Side chains at the interface of a minibinder and an SRPBCC domain

The target is an SRPBCC domain-containing protein from Actinomycetes, and the sequence we use may be a single domain of it. The site spans helices, strands and loops, and mixes leucines, prolines and aromatic rings with small polar residues and several arginines.

The target sequence is: MNPSASIDIDAPLDQVWAIMLDTERYGEWNPFVERAETAQPAAVGNPIVLHVVWANGSRTRSPERITALEGPTTDASGTTTARMSYVYEGLPSRLGLVRGVRHQALTQRPGGPTSYETVEEFRGPLVRLAGPGRVADGFRRHAEGLKRRAEERSPGSSQPAG

Our starting design is a helical minibinder of 79 residues: SNMTVPQLQELMNQLLERIFELFEILDKKLDAYLYAKKYGSPSGKSLAQMIAEMTEVMREILKLLKEFLAATAEKEAKQ

The predicted pose of the binder on its target:
């Protein structure tokens, strides 16, 4: 019940992260989340409303709240990470019928591509309402759109200088 | 019914979309009711009329939930 997607992106992690934070421009590249409404700058604890487009073309408004927003951090090995998470807060969640938390994570090792991973954790008595197959399809489309956008904005970023 | 597993999945998806849309509608009506209860109704609707409208949305949600659960059971029986 935990739909997920992953993709490697030939762009610097900080550039991919900037695209993810620029929620006002999601409609330019994101075929799954066509609009994301949140106060700028984004911050943990702020509501975010996602306008989701399913594979059949239908649309759902998904009220959420940002629960993690951790910008690029490089560890001793040179690996850089960043992550963003939000929890579903629609009326079904407030009634205790379903809980959904989406995690998005970026990882980049020195010299490597930016790995993007996303997963939704579902819980609750009505978790079958989540439709994990359609969510997995949406996450794949989201990941592919993010890759295309990041690679357009970073021409030659994966190539050494010289 | 004669629906295939993929057709049942599509029906379940359509029912989910409508159910969550109706929950959004209900949430907005609840906000309006709570505001009107505290500050008075800007639209002129009575509190009773607002409760009746919310009740109709809840009834429709229950109807679609029953249809969704029935479709889920049929899909599981065919798998």
């Amino acid at each position: 019940m935990n739909p997920s997607a992953s993709i490697d992106i030939d762009a610097p992690l900080d550039q991919v992260w900037a695209i993810m934070l620029d929620t006002e421009r999601y409609g330019e590249w994101n075929p799954f989340v066509e609009r994301a409404e949140t106060a700028q700058p984004a911050a943990v604890g702020n509501p975010i409303v996602l306008h989701v487009v399913w594979a059949n073309g239908s649309r759902t408004r998904s009220p959420e709240r940002i629960t993690a927003l951790e910008g690029p951090t490089t560890d001793a090995s040179g690996t850089t990470t960043a992550r963003m998470s939000y929890v579903y807060e629609g009326l079904p969640s407030r009634l205790g019928l379903v809980r959904g938390v989406r995690h998005q994570a970026l990882t980049q090792r020195p010299g490597g591509p930016t790995s993007y991973e996303t997963v939704e954790e579902f819980r609750g008595p009505l978790v079958r309402l989540a439709g994990p197959g359609r969510v997995a399809d949406g996450f794949r489309r989201h990941a592919e759109g993010l890759k295309r956008r990041a690679e357009e904005r970073s021409p030659g970023s994966s190539q050494p200088a010289g | 019914s004669n629906m295939t597993v993929p057709q049942l999945q599509e029906l379940m998806n359509q029912l989910l979309e409508r159910i969550f849309e109706l929950f959004e509608i209900l949430d907005k009506k609840l906000d309006a009711y709570l505001y009107a209860k505290k500050y008075g109704s800007p639209s002129g609707k009575s509190l009773a009329q607002m409760i009746a409208e919310m009740t109709e949305v809840m009834r429709e949600i229950l109807k679609l939930l029953k249809e969704f659960l029935a479709a889920t059971a049929e899909k599981e029986a065919k798998q």

Every structure here is a prediction, and every effect on binding is computed from the modelled interface rather than measured. We compare each variant with the current lead, meaning the best design so far.

We begin with N13M, on the binder's first helix, where the asparagine only grazes the target's R134. Predicted affinity is about unchanged, and we keep the starting design. Methionine rests against R134, while binder L16 loses that contact and binder F20 gains one with target A130. These shifts may simply cancel.

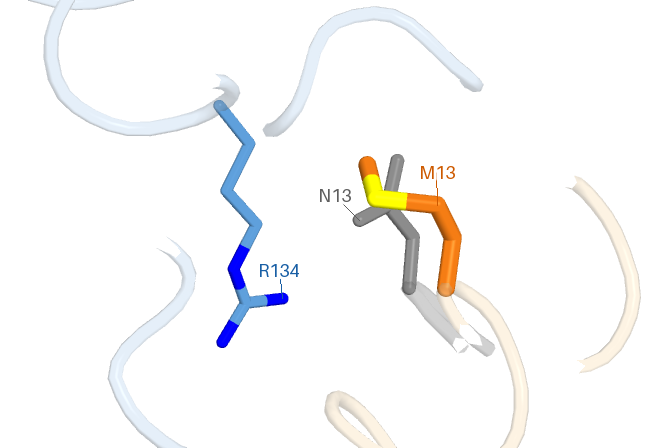
N13M beside target R134, with the old side chain in gray, the new one in orange and the target in blue. Only one of the repeated predictions is pictured each time, with dashes for its possible hydrogen bonds; the description keeps to bonds found in a majority of the models.

N13V puts valine at the same spot, on the fringe of target R134. The modelled interface deteriorates, and the binder can no longer be placed with confidence. Valine branches close to the backbone, which may suit this point in the helix less well than flexible methionine, but we have no contacts to check that against.

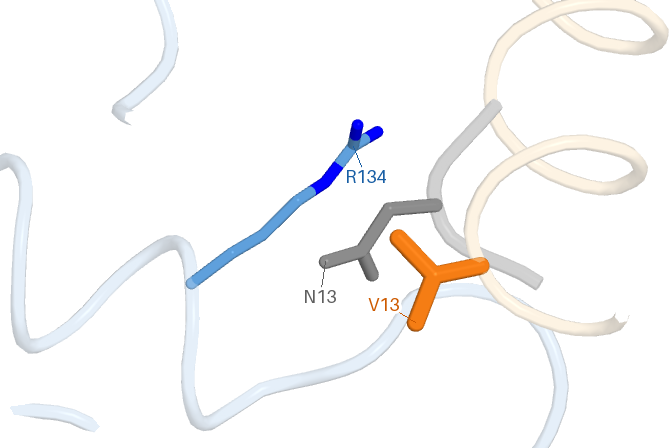
N13V beside target R134.

F20T/F23W changes two phenylalanines a helical turn apart. Binder F20 lies against target Y88 and L129, and binder F23 against target L91 and P92. Predicted affinity falls sharply, with no reliable binding arrangement. Threonine removes much of a nonpolar surface and tryptophan demands extra room, so either could be responsible.

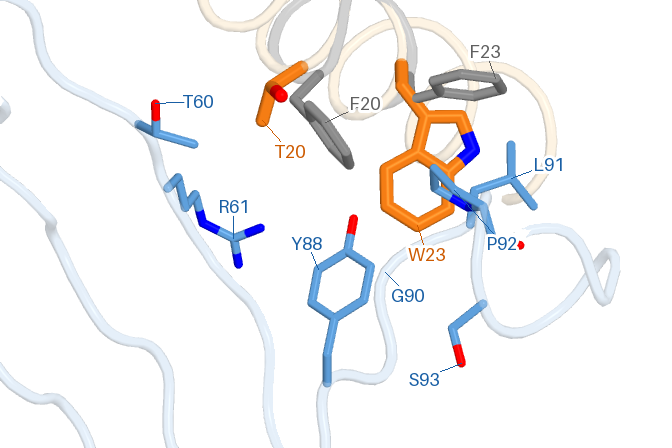
F20T/F23W laid onto the earlier design's pose, near target T60, R61, Y88, L91 and P92.

In Q14R/F23M, one replacement falls on a glutamine with no consistent target partner, and the other on the ring covering target L91 and P92. The pair is computed to be strongly unfavorable, and the complex is poorly defined. Methionine may be a poor substitute for a flat, rigid ring, although the arginine could also contribute.

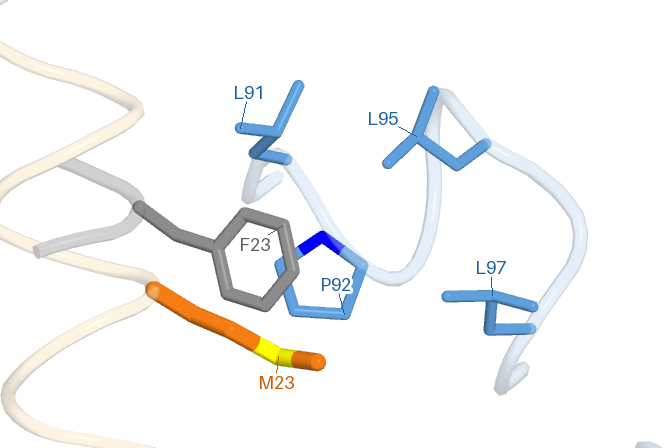
F23M among target L91, P92, L95 and L97.

Q14Y/F23I alters the same two residues, the unengaged glutamine and the phenylalanine on target L91 and P92. The modelled interface deteriorates badly, leaving the binder's position uncertain. Isoleucine is hydrophobic but shorter and branched, so shape may matter here, though we cannot separate its effect from the tyrosine's.

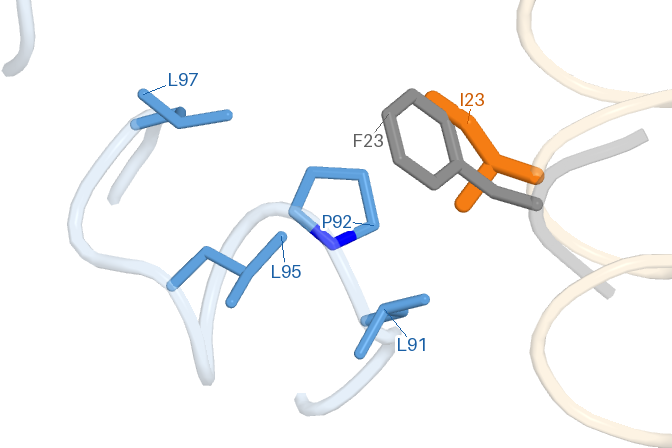
F23I with target L91, P92, L95 and L97.

E17N shortens and neutralizes a glutamate that leans on S58, in a target strand. Predicted affinity rises substantially, and this variant becomes the current lead. The asparagine hydrogen-bonds to target S58 and R134 and sits against T60. An amide can both donate and accept hydrogen bonds, and this one seems to have the right reach. Notice that a nearby arginine does not automatically make an acid the best choice.

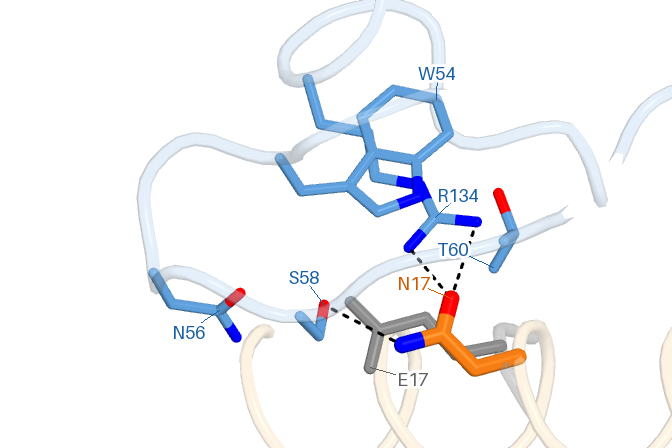
E17N among target W54, N56, S58, T60 and R134.

From that lead comes E10Y/N17I. Binder E10 hydrogen-bonds to target N56, and binder N17 to target S58 and R134. The combination is expected to reduce affinity greatly. Tyrosine finds no lasting partner, while isoleucine touches target W54 and S58 with a side chain that cannot hydrogen-bond. The lost polar contacts are the likely cost, with each position's share unknown.

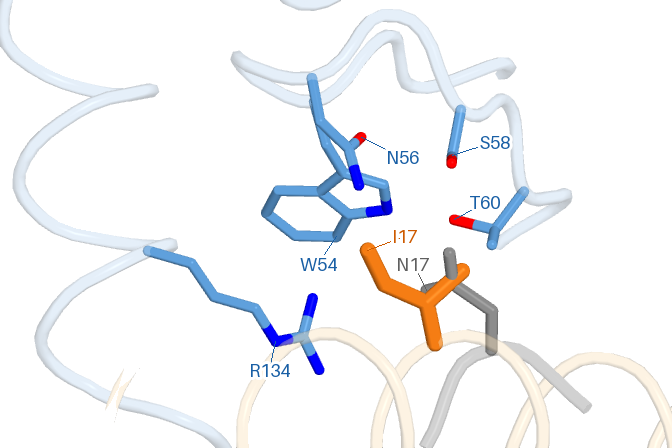
N17I with target W54, N56, S58, T60 and R134.

N13H replaces an asparagine whose backbone now hydrogen-bonds to target R134. The change is computed to be roughly neutral, so the lead stands. Histidine nestles against target A130 and R134, hydrogen-bonding to R134 and to the backbone of A130, while binder L16, L65 and F68 all pick up target L126. A busier interface need not be a better one, and the contacts do not explain the lack of gain.

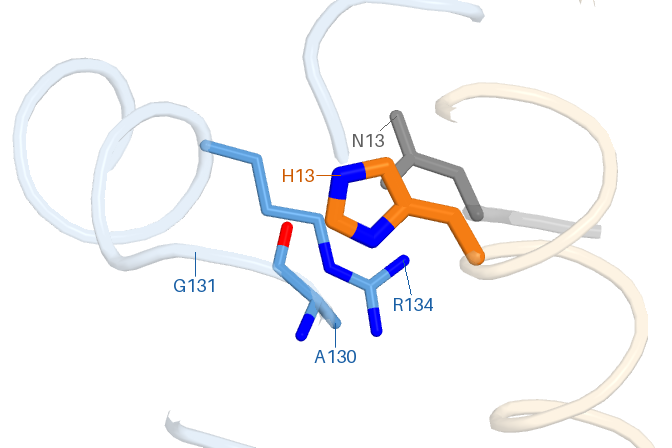
N13H near target A130, G131 and R134.

L16P/F23Q exchanges a leucine touching target L129 and the phenylalanine touching target L91 and P92. Predicted affinity drops steeply, and no dependable complex emerges. Proline tends to disrupt a helix, and glutamine brings a polar group to a nonpolar patch. Either is a plausible cause.

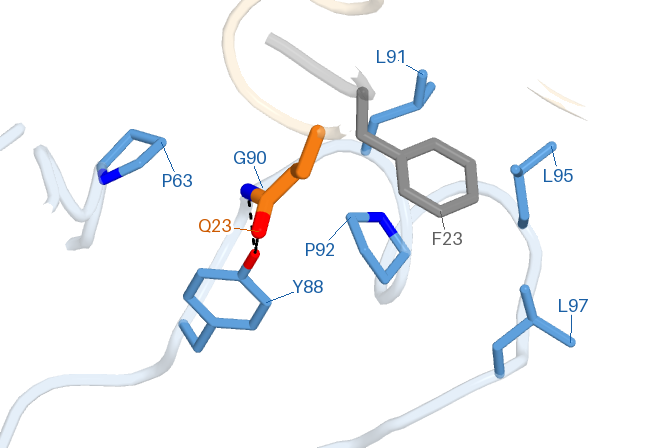
F23Q near target Y88, L91, P92, L95 and L97.

D31K/L69F involves both binder helices. D31, on the first, has no regular contact with the target, and L69, on the second, meets target L129. The modelled interface improves, and both replacements join E17N in the current lead. Phenylalanine keeps the L129 contact, while lysine lands near target R94, positive beside positive. Perhaps the larger ring packs well enough to outweigh some repulsion, but neither replacement is tested alone.

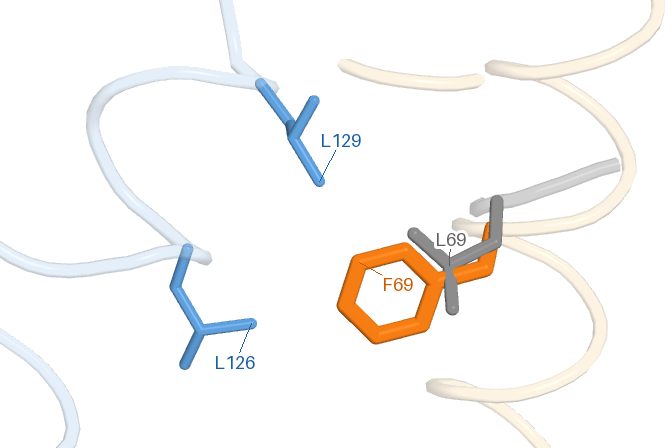
L69F beside target L126 and L129.

F20M removes a ring that, in this lead, contacts target Y88, P92 and V98. It is computed to be unfavorable. Methionine only brushes Y88 and P92 and no longer reaches V98, which suggests that this patch needs the breadth of an aromatic ring as well as its hydrophobicity.

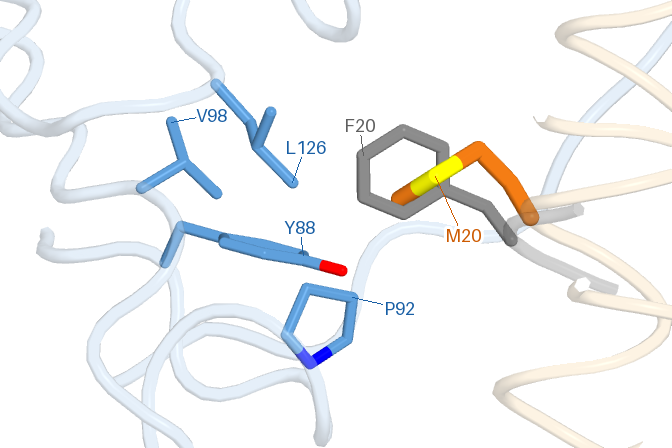
F20M among target Y88, P92, V98 and L126.

E10L/F23L puts leucines in place of the glutamate bonded to target N56 and the phenylalanine now resting on target L91, P92 and L97. We see a large fall in predicted affinity, and the binder has no well-defined placement. Leucine may not cover the patch as the ring does, and the other leucine cannot supply the glutamate's hydrogen bond, so the cause remains ambiguous.

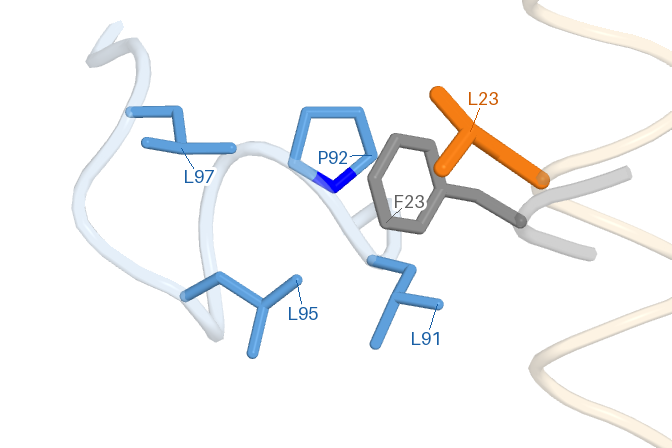
F23L with target L91, P92, L95 and L97.

On the second helix, T72E replaces a threonine lying against target L129. Predicted affinity stays about level, and the lead keeps its threonine. The glutamate instead contacts target R128 and forms a salt bridge with it. Such pairs often yield little, because both charges must give up some water, and that may be the case here.

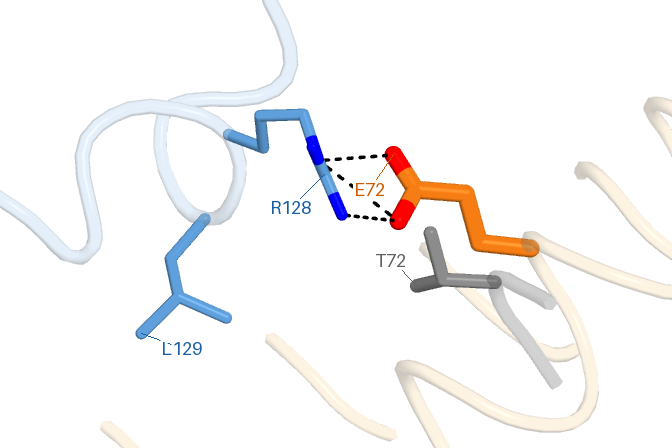
T72E beside target R128 and L129.

D27K reverses the charge of an aspartate that touches target L91 and forms a salt bridge with target R94. The modelled interface deteriorates severely. Lysine still touches L91, but the bridge is gone, and binder K31 is no longer close to R94. Since this is a single replacement, it argues well for a negative charge facing that arginine.

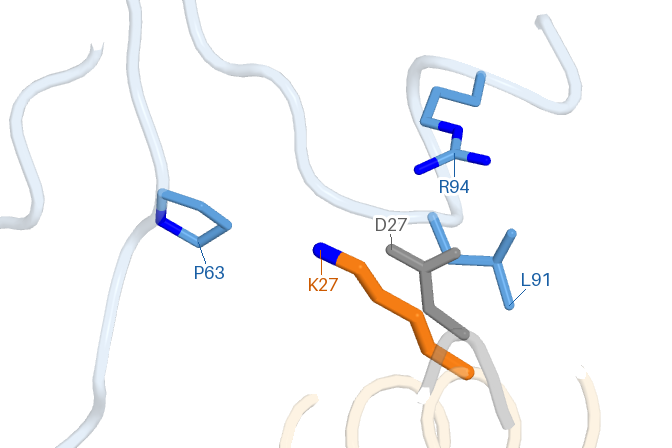
D27K near target P63, L91 and R94.

L16I swaps a leucine, which in the current lead contacts target A130, for its isomer. This is expected to enhance affinity, and we carry it forward as the current lead. Isoleucine settles against target L129 and R134, while binder I19 gains L129 and binder F69 gains target R128. Size and hydrophobicity hardly differ, so the different branching probably lets the surfaces fit more closely.

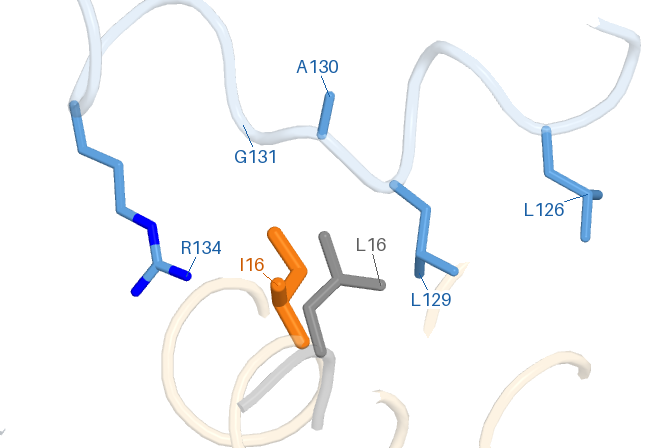
L16I among target L126, L129, A130, G131 and R134.

N17H puts a ring in place of the amide that bonds to target S58 and R134 and adjoins T60. Predicted affinity falls. Histidine touches S58 without those hydrogen bonds, and binder F69 loses target R128. Polarity alone is apparently insufficient, since donors and acceptors must also sit at suitable distances and angles.

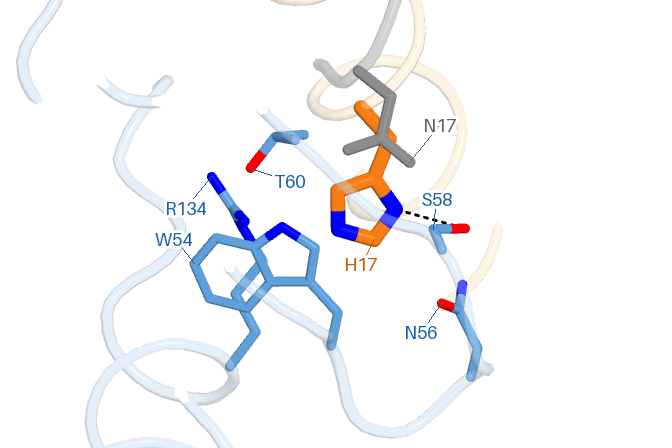
N17H with target W54, N56, S58, T60 and R134.

N13Y/E24V changes an asparagine in light contact with target R134 and a glutamate that pairs with target R61 and lies over P63. The variant is computed to be unfavorable. Tyrosine rests on R134, but valine scarcely reaches R61, and binder K28 now sits near that like charge. Binder I16, I19 and F69 also lose target R134, L129 and R128, respectively. The missing salt bridge is a plausible cause, though the tyrosine may disturb the packing too.

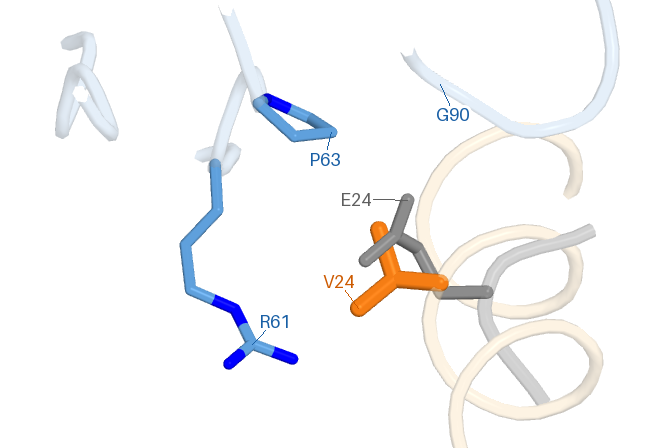
E24V near target R61, P63 and G90.

E24W/D27Y substitutes aromatic residues for the acids paired with target R61 and R94. It is expected to reduce affinity markedly. Tryptophan spreads over target V49, R61 and P63, and tyrosine meets L91 and R94, hydrogen-bonding to the latter. Binder F69 loses target R128, and binder K31 is no longer near R94. The added packing apparently cannot make up for the salt bridges.

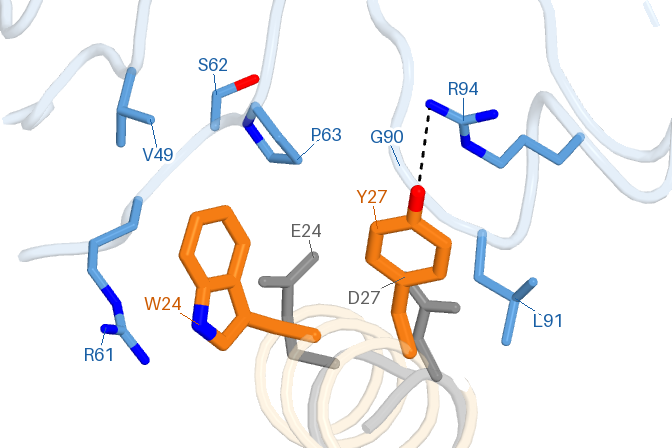
E24W/D27Y among target V49, R61, P63, L91 and R94.

The best design overall is therefore L16I/E17N/D31K/L69F. Its interface is predicted with confidence and is computed to be far more favorable than the starting one.

Its sequence is: SNMTVPQLQELMNQLINRIFELFEILDKKLKAYLYAKKYGSPSGKSLAQMIAEMTEVMREILKLLKEFFAATAEKEAKQ

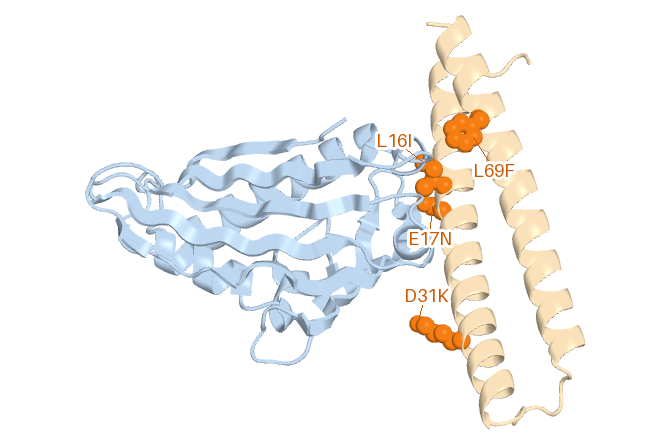
The final complex, with the target in pale blue, the binder in pale orange and the side chains of L16I/E17N/D31K/L69F as orange spheres.

So what does this target want from a binder? The predictions favor phenylalanines at binder positions 20 and 23, covering the nonpolar surface around target Y88, L91, P92 and L97. The evidence is direct for 20, whereas 23 is only ever changed alongside another residue. They also favor hydrophobic packing around target L126 and L129, with isoleucine at binder position 16 supported by I19, L65, F68 and F69. Remember that the gain with F69 is seen only together with K31.

Among the binder's polar positions, the predictions favor asparagine at 17, linking target S58 and R134, and an acid at 27 and probably at 24, facing target R94 and R61. Position 13 tolerates methionine or histidine, and 72 tolerates glutamate, without clear benefit. The predictions argue against valine at 13, against giving up either central phenylalanine, and against trading well-placed hydrogen bonds or salt bridges for bulk or a reversed charge.